The target is the flagellar protein FliT from Clostridium.

Target sequence: MDLDECLETYKAITLELIEKTKHGEDLEELLAQRSKVINEIGNIDFSKEELKNKISDLLILELDSELQSLVKAEKIKTKKQIDALRKNREARKNYGKIQEKPNFFSARS

Starting minibinder: MSSKSSKKIEKAIEEAREIREELYDLFEEVKEMKKESKDDDDDEEEASKLLKKIKKLIKLDVKTMKQSLYLRGVIGEDQ

Structure prediction before any mutation:
Amino acid sequence: MDLDECLETYKAITLELIEKTKHGEDLEELLAQRSKVINEIGNIDFSKEELKNKISDLLILELDSELQSLVKAEKIKTKKQIDALRKNREARKNYGKIQEKPNFFSARS
Amino acid sequence: MSSKSSKKIEKAIEEAREIREELYDLFEEVKEMKKESKDDDDDEEEASKLLKKIKKLIKLDVKTMKQSLYLRGVIGEDQ
């Protein structure tokens, strides 16, 4: 597999990662495939300038930046879910003031 | 030029680190909420789902950044 095929495969996998991240789908297989392609790139002889030009032409680093931004967006969504859970729990505690003291210190106290 | 590319790489690394740190903080927060929710199965289950989601996000962030840094390191040992 030559360098062009490897980089186009990396790009295609990254595009799939972006789409599946938006929909909360499982990403394990795609991440493994991307690692495999990176290992194959490491086994190919090329100049650094050749690699740099091909990565630039394919906009691969821009796609990687987009994926990083999606992780950040998912973190923000997760924080909102945590805040909602906390609010709902606090509302229920105010109506049923039950002091729960299970063995919180069972490992240390 | 090389300095500019190096700064972009450093910024991306720092952003990934900040995302991971915040995800770990969120993980610990939800872990505490799960302990406090032992008396409510729905809250405990929701907290467990959030813990799994945070772990998946941490893994995604770590793996995608490592893979991206490999390419940036090969082309951008100075970029």
């Amino acid at each position: 597999m030559d360098l062009d095929e490897c980089l186009e495969t990396y790009k295609a996998i990254t595009l799939e990662l972006i789409e599946k991240t938006k929909h909360g789908e499982d990403l394990e297989e795609l991440l493994a495939q991307r690692s495999k392609v990176i290992n194959e790139i490491g086994n190919i002889d090329f100049s650094k300038e050749e690699l740099k030009n091909k990565i630039s032409d394919l906009l691969i680093l821009e796609l990687d930046s987009e994926l990083q931004s999606l992780v950040k967006a998912e973190k923000i969504k997760t924080k909102k879910q945590i805040d909602a859970l906390r609010k709902n729990r606090e509302a229920r505690k105010n109506y049923g003031k039950i002091q729960e003291k299970p063995n919180f210190f069972s490992a240390r106290s | 030029m090389s300095s500019k590319s190096s700064k972009k790489i450093e910024k991306a690394i720092e952003e990934a680190r900040e995302i991971r740190e915040e995800l770990y903080d969120l993980f610990e927060e939800v872990k505490e909420m799960k302990k406090e929710s032992k008396d409510d199965d729905d809250d405990e289950e929701e907290a467990s789902k959030l813990l799994k989601k945070i772990k998946k996000l941490i893994k995604l962030d770590v793996k995608t950044m490592k893979q991206s840094l490999y390419l940036r390191g090969v082309i951008g040992e100075d970029q």

Every structure and every effect on binding described here comes from computation rather than experiment.

What happens when the binder's second helix receives p.Met65Gly/p.Ile75Leu?

Prediction: Computed binding goes down, so the starting design remains the current lead. Leu75 keeps target Lys52 and Ile55 but trades Leu51 for Leu61. Position 65 only grazes the target either way, though glycine may weaken the helix. Either edit could be responsible.

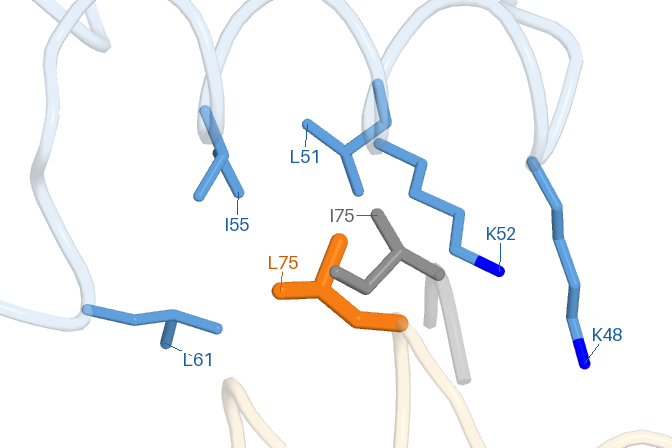
Binder p.Ile75Leu beside target Leu51, Lys52, Ile55 and Leu61, with the old side chain gray, the new one orange and target residues blue. Here and below, any dashes link polar atoms that lie close in one sampled model; only those that persist from model to model count as bonds in the text.

How does p.Glu22Arg/p.Tyr70His fare?

Prediction: The ranking holds level, and the pair is dropped. In the first helix, Arg22 loses the salt bridge to target Lys75, as expected when the charges match. His70 still meets target Ile38 and adds Asn39, which might compensate.

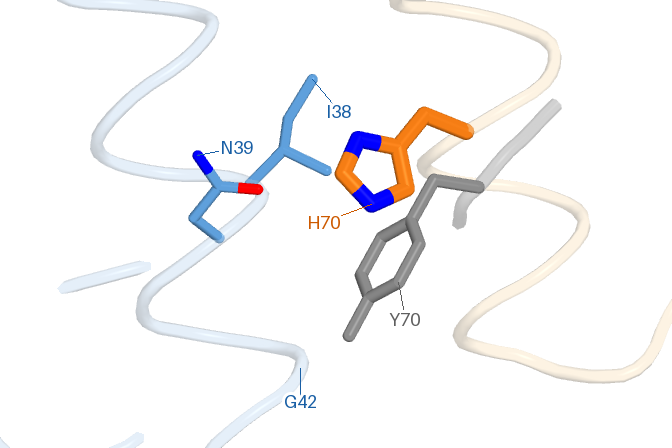
Binder p.Tyr70His with target Ile38 and Asn39.

Does p.Lys56Arg, in the second helix, make a difference?

Prediction: It is computed to be favorable and becomes the current lead. The lysine has no lasting partner, whereas arginine lies against Gly24 and Leu27 in a target loop. The charge is unchanged, so its longer reach and broad, flat tip probably help.

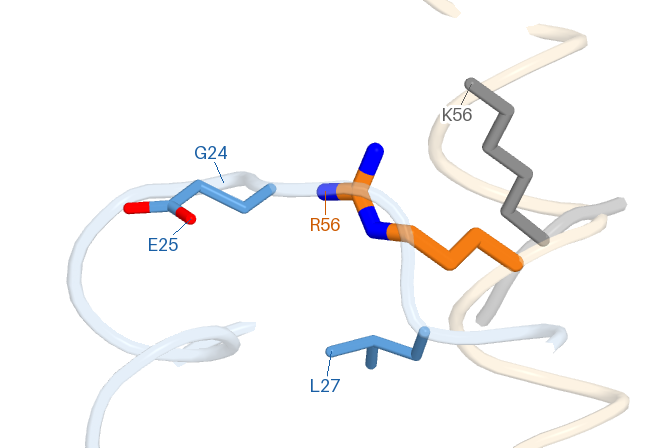
Binder p.Lys56Arg with target Gly24, Glu25 and Leu27.

What do the aromatic rings of p.Leu26Tyr/p.Gln79Trp do?

Prediction: The pair ranks worse and is discarded. Tyr26 meets the same target residues as leucine, Lys79 and Ile82, while Trp79 at the binder's tail reaches target Leu61 and Asp64. Binder Lys53 loses its hydrogen bond to target Thr78, perhaps because the added bulk shifts the fit.

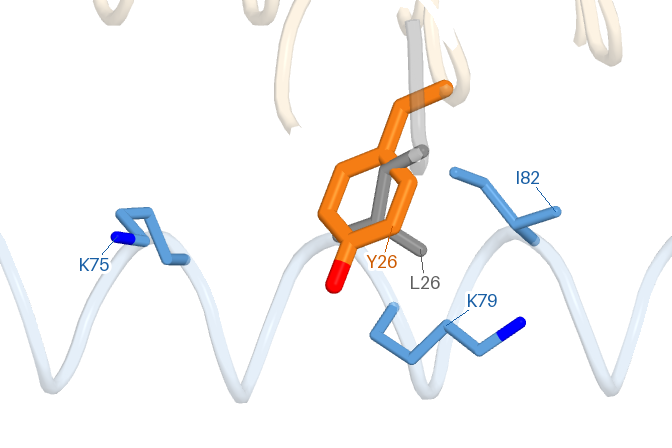
Binder p.Leu26Tyr with target Lys79 and Ile82.

What follows from p.Ala12Lys/p.Glu36His in the first helix?

Prediction: Computed binding is about the same, and neither edit stays. Position 12 gives up a backbone hydrogen bond to target Gln68 and merely brushes Ser65. Position 36, previously just skimming target Arg89, gains a backbone hydrogen bond there. The two effects may cancel.

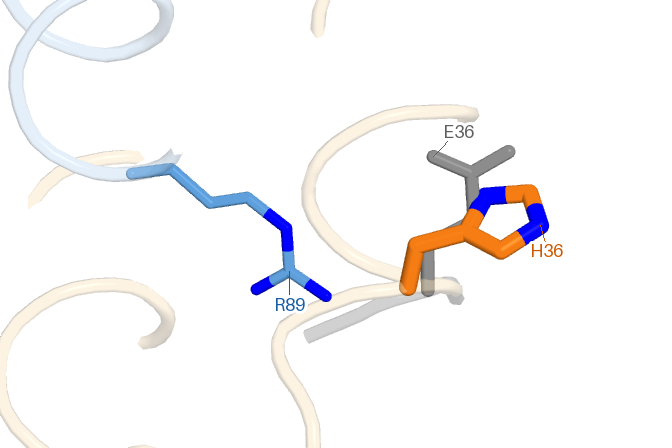
Binder p.Glu36His with target Arg89.

How does the target's hydrophobic patch respond to p.Leu71Phe?

Prediction: The edit is predicted to destabilize the complex and is rejected. Leucine rests against target Tyr10 and Ile55; phenylalanine also reaches Leu7, Ile41, Leu51 and Ile60. However, binder Thr64 and Ser68 lose their hydrogen bonds to target Arg34 and Asp64. The ring may wedge the helix out of place, so more contact need not mean a better fit.

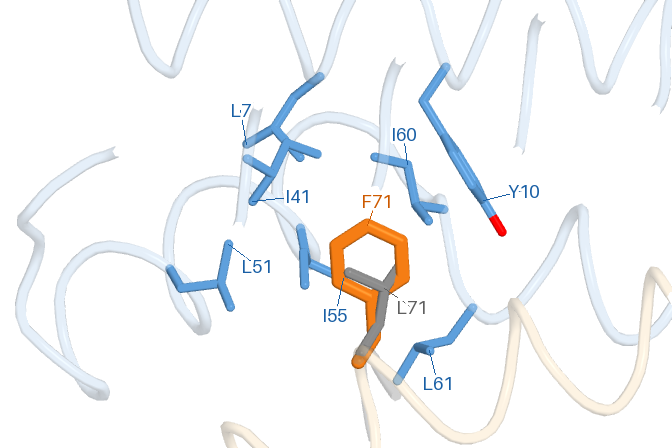
Binder p.Leu71Phe with target Leu7, Tyr10, Ile41, Leu51, Ile55 and Ile60.

Where does p.Ile19Leu/p.Lys59Phe land?

Prediction: It comes out behind in the prediction, leaving the current lead in place. Leu19 adds target Val71 to its contact with Lys72. Phe59 keeps target Leu31 but cannot form lysine's salt bridge with Glu28. That loss is a plausible cost, though this step does not isolate it.

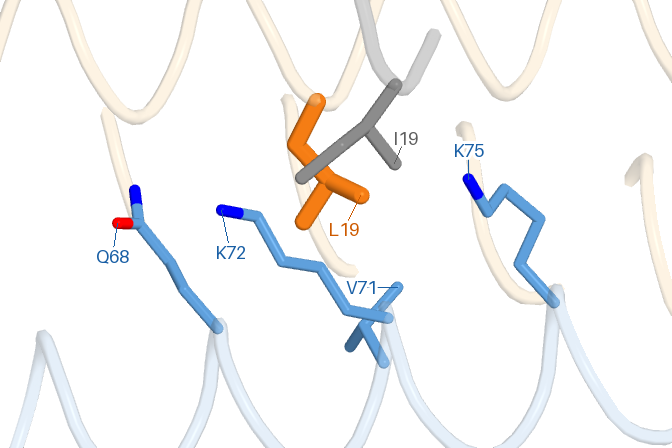
Binder p.Ile19Leu with target Val71 and Lys72.

What about placing aspartates in the first helix with p.Ser5Asp/p.Glu22Asp?

Prediction: Computed binding goes up, and both edits enter the current lead. Asp22 preserves the salt bridge to target Lys75 with a shorter side chain. Asp5 edges toward target Lys52, where serine had no steady partner, and binder Glu15 gains a salt bridge to target Lys72. Acids seem to suit these lysines, but the credit cannot be divided.

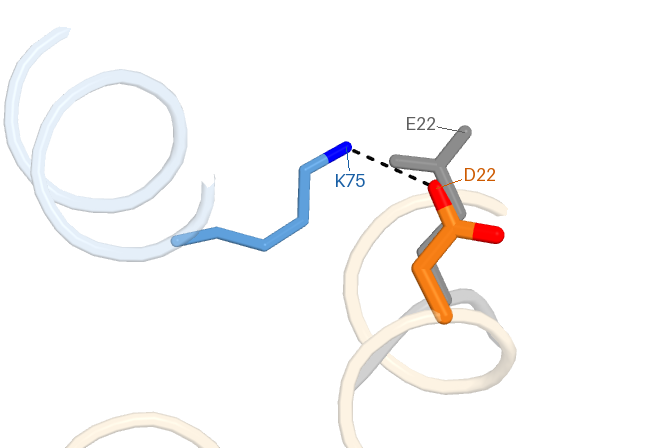
Binder p.Glu22Asp with target Lys75.

Does p.Ala12Leu/p.Glu46Gln move the ranking?

Prediction: Hardly, and the current lead stands. Leu12 retains the backbone hydrogen bond to target Gln68 and spreads across Leu61, Ser65 and Gln68. Binder Glu15, however, loses its bridge to target Lys72, possibly offsetting that. Gln46 touches target Leu85 just as glutamate does.

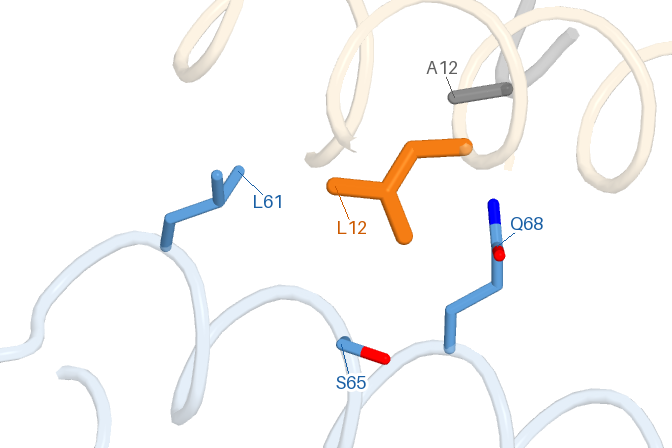
Binder p.Ala12Leu with target Leu61, Ser65 and Gln68.

What is the effect of p.Ile19Leu/p.Asp39Asn?

Prediction: The pair is computed to be strongly unfavorable and is set aside. Leu19 extends from target Lys72 to Val71 and Lys75. In the loop between the binder's helices, neutral Asn39 loses aspartate's salt bridge to target Arg89. The missing charge may matter, but Leu19 has now appeared in two losing pairs and is also suspect.

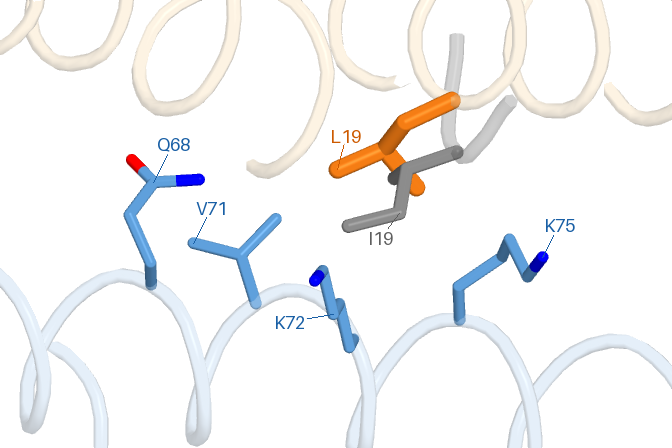
Binder p.Ile19Leu with target Val71, Lys72 and Lys75.

Does lengthening an acid in the second helix, p.Asp42Glu, matter?

Prediction: The effect is computed to be neutral, and Asp42 stays. Neither side chain makes lasting contact with the target, and the charge is the same.

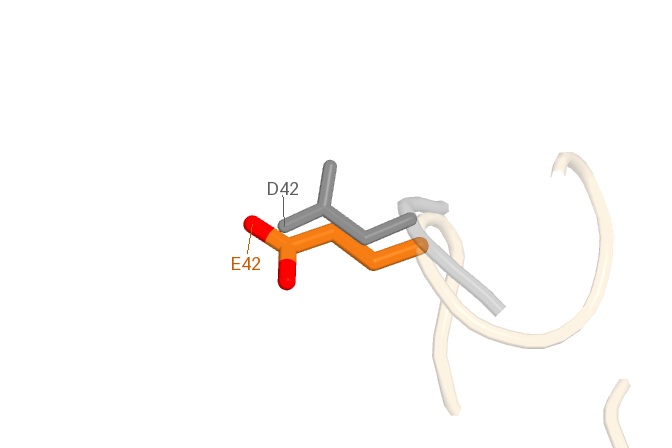
Binder p.Asp42Glu, with no target residue near enough to draw.

How does the first helix take p.Leu23Gly/p.Met33Phe?

Prediction: The design ranks far worse and goes no further. Phe33 keeps target Ile82, Leu85 and Arg86 and adds Arg89. Gly23 all but loses leucine's contact with target Lys75, and the binder's links to target Gln68 and Lys72 weaken. Glycine probably leaves a gap and loosens the helix, though the ring could contribute.

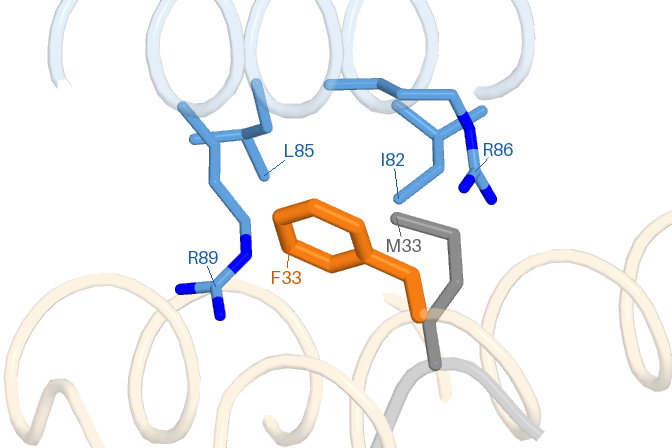
Binder p.Met33Phe with target Ile82, Leu85, Arg86 and Arg89.

What comes of exchanging polar and hydrophobic character with p.Leu50Gln/p.Thr64Ile?

Prediction: Computed binding goes down sharply, so both edits are dropped. Gln50 still touches target Ile82 but replaces leucine's packing against Gln81 with a hydrogen bond. Ile64 keeps target Leu67 and loses the backbone hydrogen bond to Arg34. Burying an amide or crowding position 64 could each be costly.

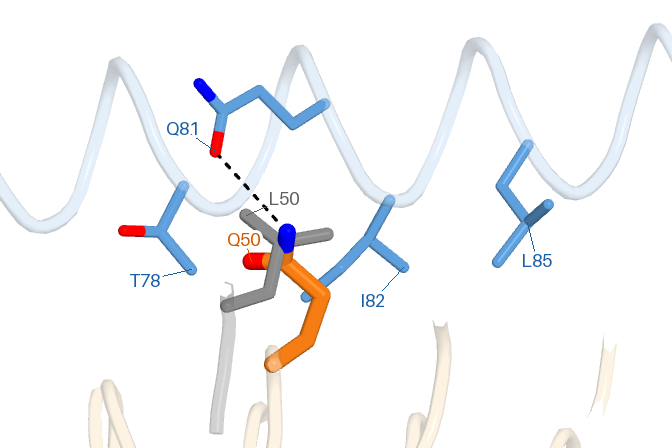
Binder p.Leu50Gln with target Gln81 and Ile82.

What does p.Asp43Asn/p.Glu77Asp change?

Prediction: Little in the ranking, so the current lead is retained. Asn43 trades salt bridges with target Arg89 and Arg92 for a hydrogen bond to Arg92. Binder Glu36 picks up a bridge to target Arg89, perhaps covering the loss. Position 77, in the tail, has no steady partner either way.

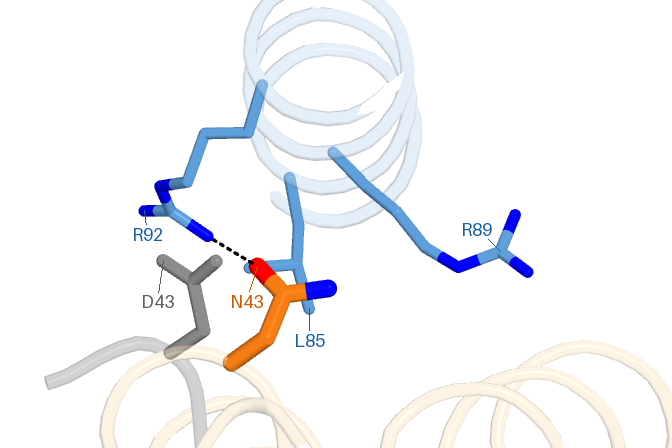
Binder p.Asp43Asn with target Leu85, Arg89 and Arg92.

How does shortening a first-helix acid, p.Glu29Asp, turn out?

Prediction: It comes out even in the prediction and is not adopted. Glutamate touches target Ile82 and bridges to Arg86, but also sits near the like-charged Asp83. Aspartate only just reaches Arg86, so it may shed attraction and repulsion together.

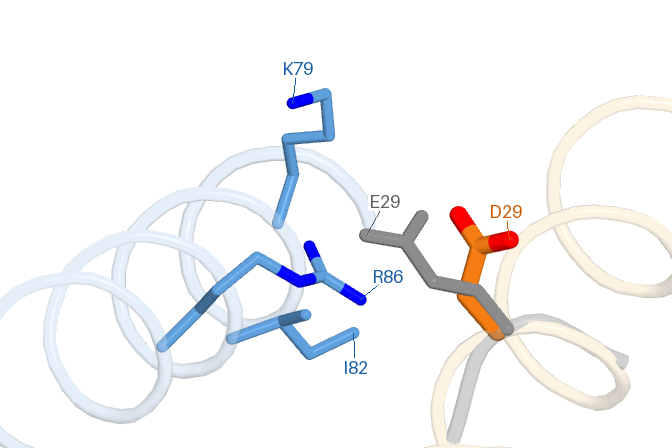
Binder p.Glu29Asp with target Ile82 and Arg86.

And p.Met1Ser/p.Ala12Tyr, toward the binder's N terminus?

Prediction: The pair is predicted to stabilize the complex and is carried forward. Tyr12 keeps the backbone hydrogen bond to target Gln68 and also nestles against that residue. Position 1 stays clear of the target, making tyrosine the likelier contributor. Leucine also covered Gln68 without a gain in its step, so that contact alone may not explain the result.

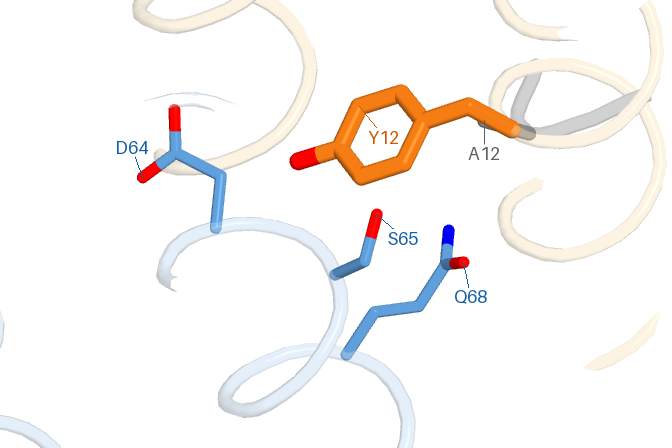
Binder p.Ala12Tyr with target Asp64, Ser65 and Gln68.

Are lysine and arginine interchangeable in p.Lys59Arg?

Prediction: The two rank about equally, and lysine stays. Arginine preserves the salt bridge to target Glu28 but leaves Leu31, while other second-helix contacts rearrange. Either positive side chain appears to serve.

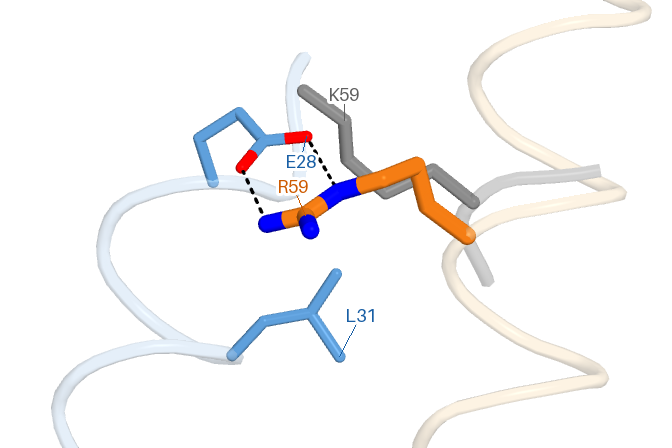
Binder p.Lys59Arg with target Glu28 and Leu31.

What results from p.Glu46Lys/p.Ala47Ile in the second helix?

Prediction: Computed binding stays roughly level, and the pair is left out. Lys46 still lies against target Leu85, as glutamate and glutamine do, suggesting that the carbon stem matters more than the charge. Ile47 only skims target Leu85 and Arg89, adding little over alanine.

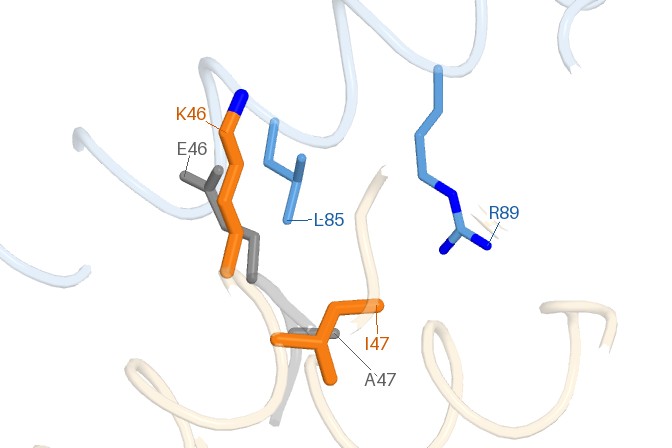
Binder p.Glu46Lys/p.Ala47Ile with target Leu85 and Arg89.

How does the same helix respond to p.Thr64Ala/p.Val74Ile?

Prediction: The pair is computed to be neutral and is not kept. Ala64 loses threonine's packing against target Arg34 and Leu67 but retains the backbone hydrogen bond to Arg34, which needs no threonine hydroxyl. Ile74 meets target Leu51 as valine does.

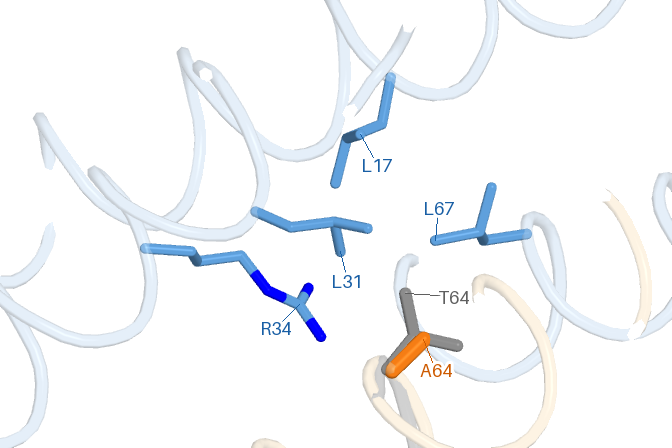
Binder p.Thr64Ala with target Arg34 and Leu67.

The best design overall carries p.Met1Ser/p.Ser5Asp/p.Ala12Tyr/p.Glu22Asp/p.Lys56Arg. It ranks far better than the start in the prediction, with a confidently modelled interface.

Final minibinder: SSSKDSKKIEKYIEEAREIREDLYDLFEEVKEMKKESKDDDDDEEEASKLLKKIKRLIKLDVKTMKQSLYLRGVIGEDQ

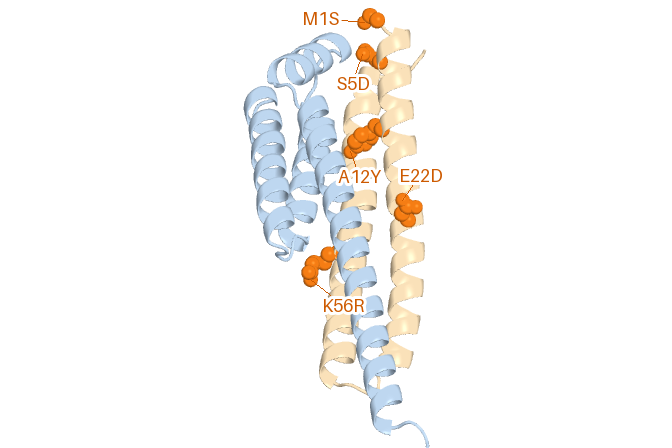
The final complex, with the target pale blue, the binder pale orange and side chains that differ from the start as orange spheres.

Against FliT, the predictions favor two helices with moderately sized hydrophobic side chains. Binder Leu71, Val74 and Ile75 cover the patch formed by target Tyr10, Leu51 and Ile55. Binder Leu26, Val30, Met33 and Leu50 surround target Ile82, and Leu23 rests against target Lys75. A small residue at binder position 64, with Gln67 and Ser68, preserves hydrogen bonds to target Arg34, Ser35 and Asp64.

Around this core, the predictions favor acids at binder positions 5, 15, 22 and 39, facing target Lys52, Lys72, Lys75 and Arg89, and a positive residue at 59, facing target Glu28. They also favor Tyr12 beside target Gln68, and Arg56, the only gain traced to a single edit, although its loop contact is not steady in the final model. Binder positions 29, 42, 43 and 46 appear tolerant.

The predictions argue most clearly against phenylalanine at binder position 71. On the weaker evidence of paired edits, they also discourage helical glycines, added aromatic bulk at 26, 33 or 79, leucine at 19 or 75, glutamine at 50, isoleucine at 64, and removing the charge at 39 or 59.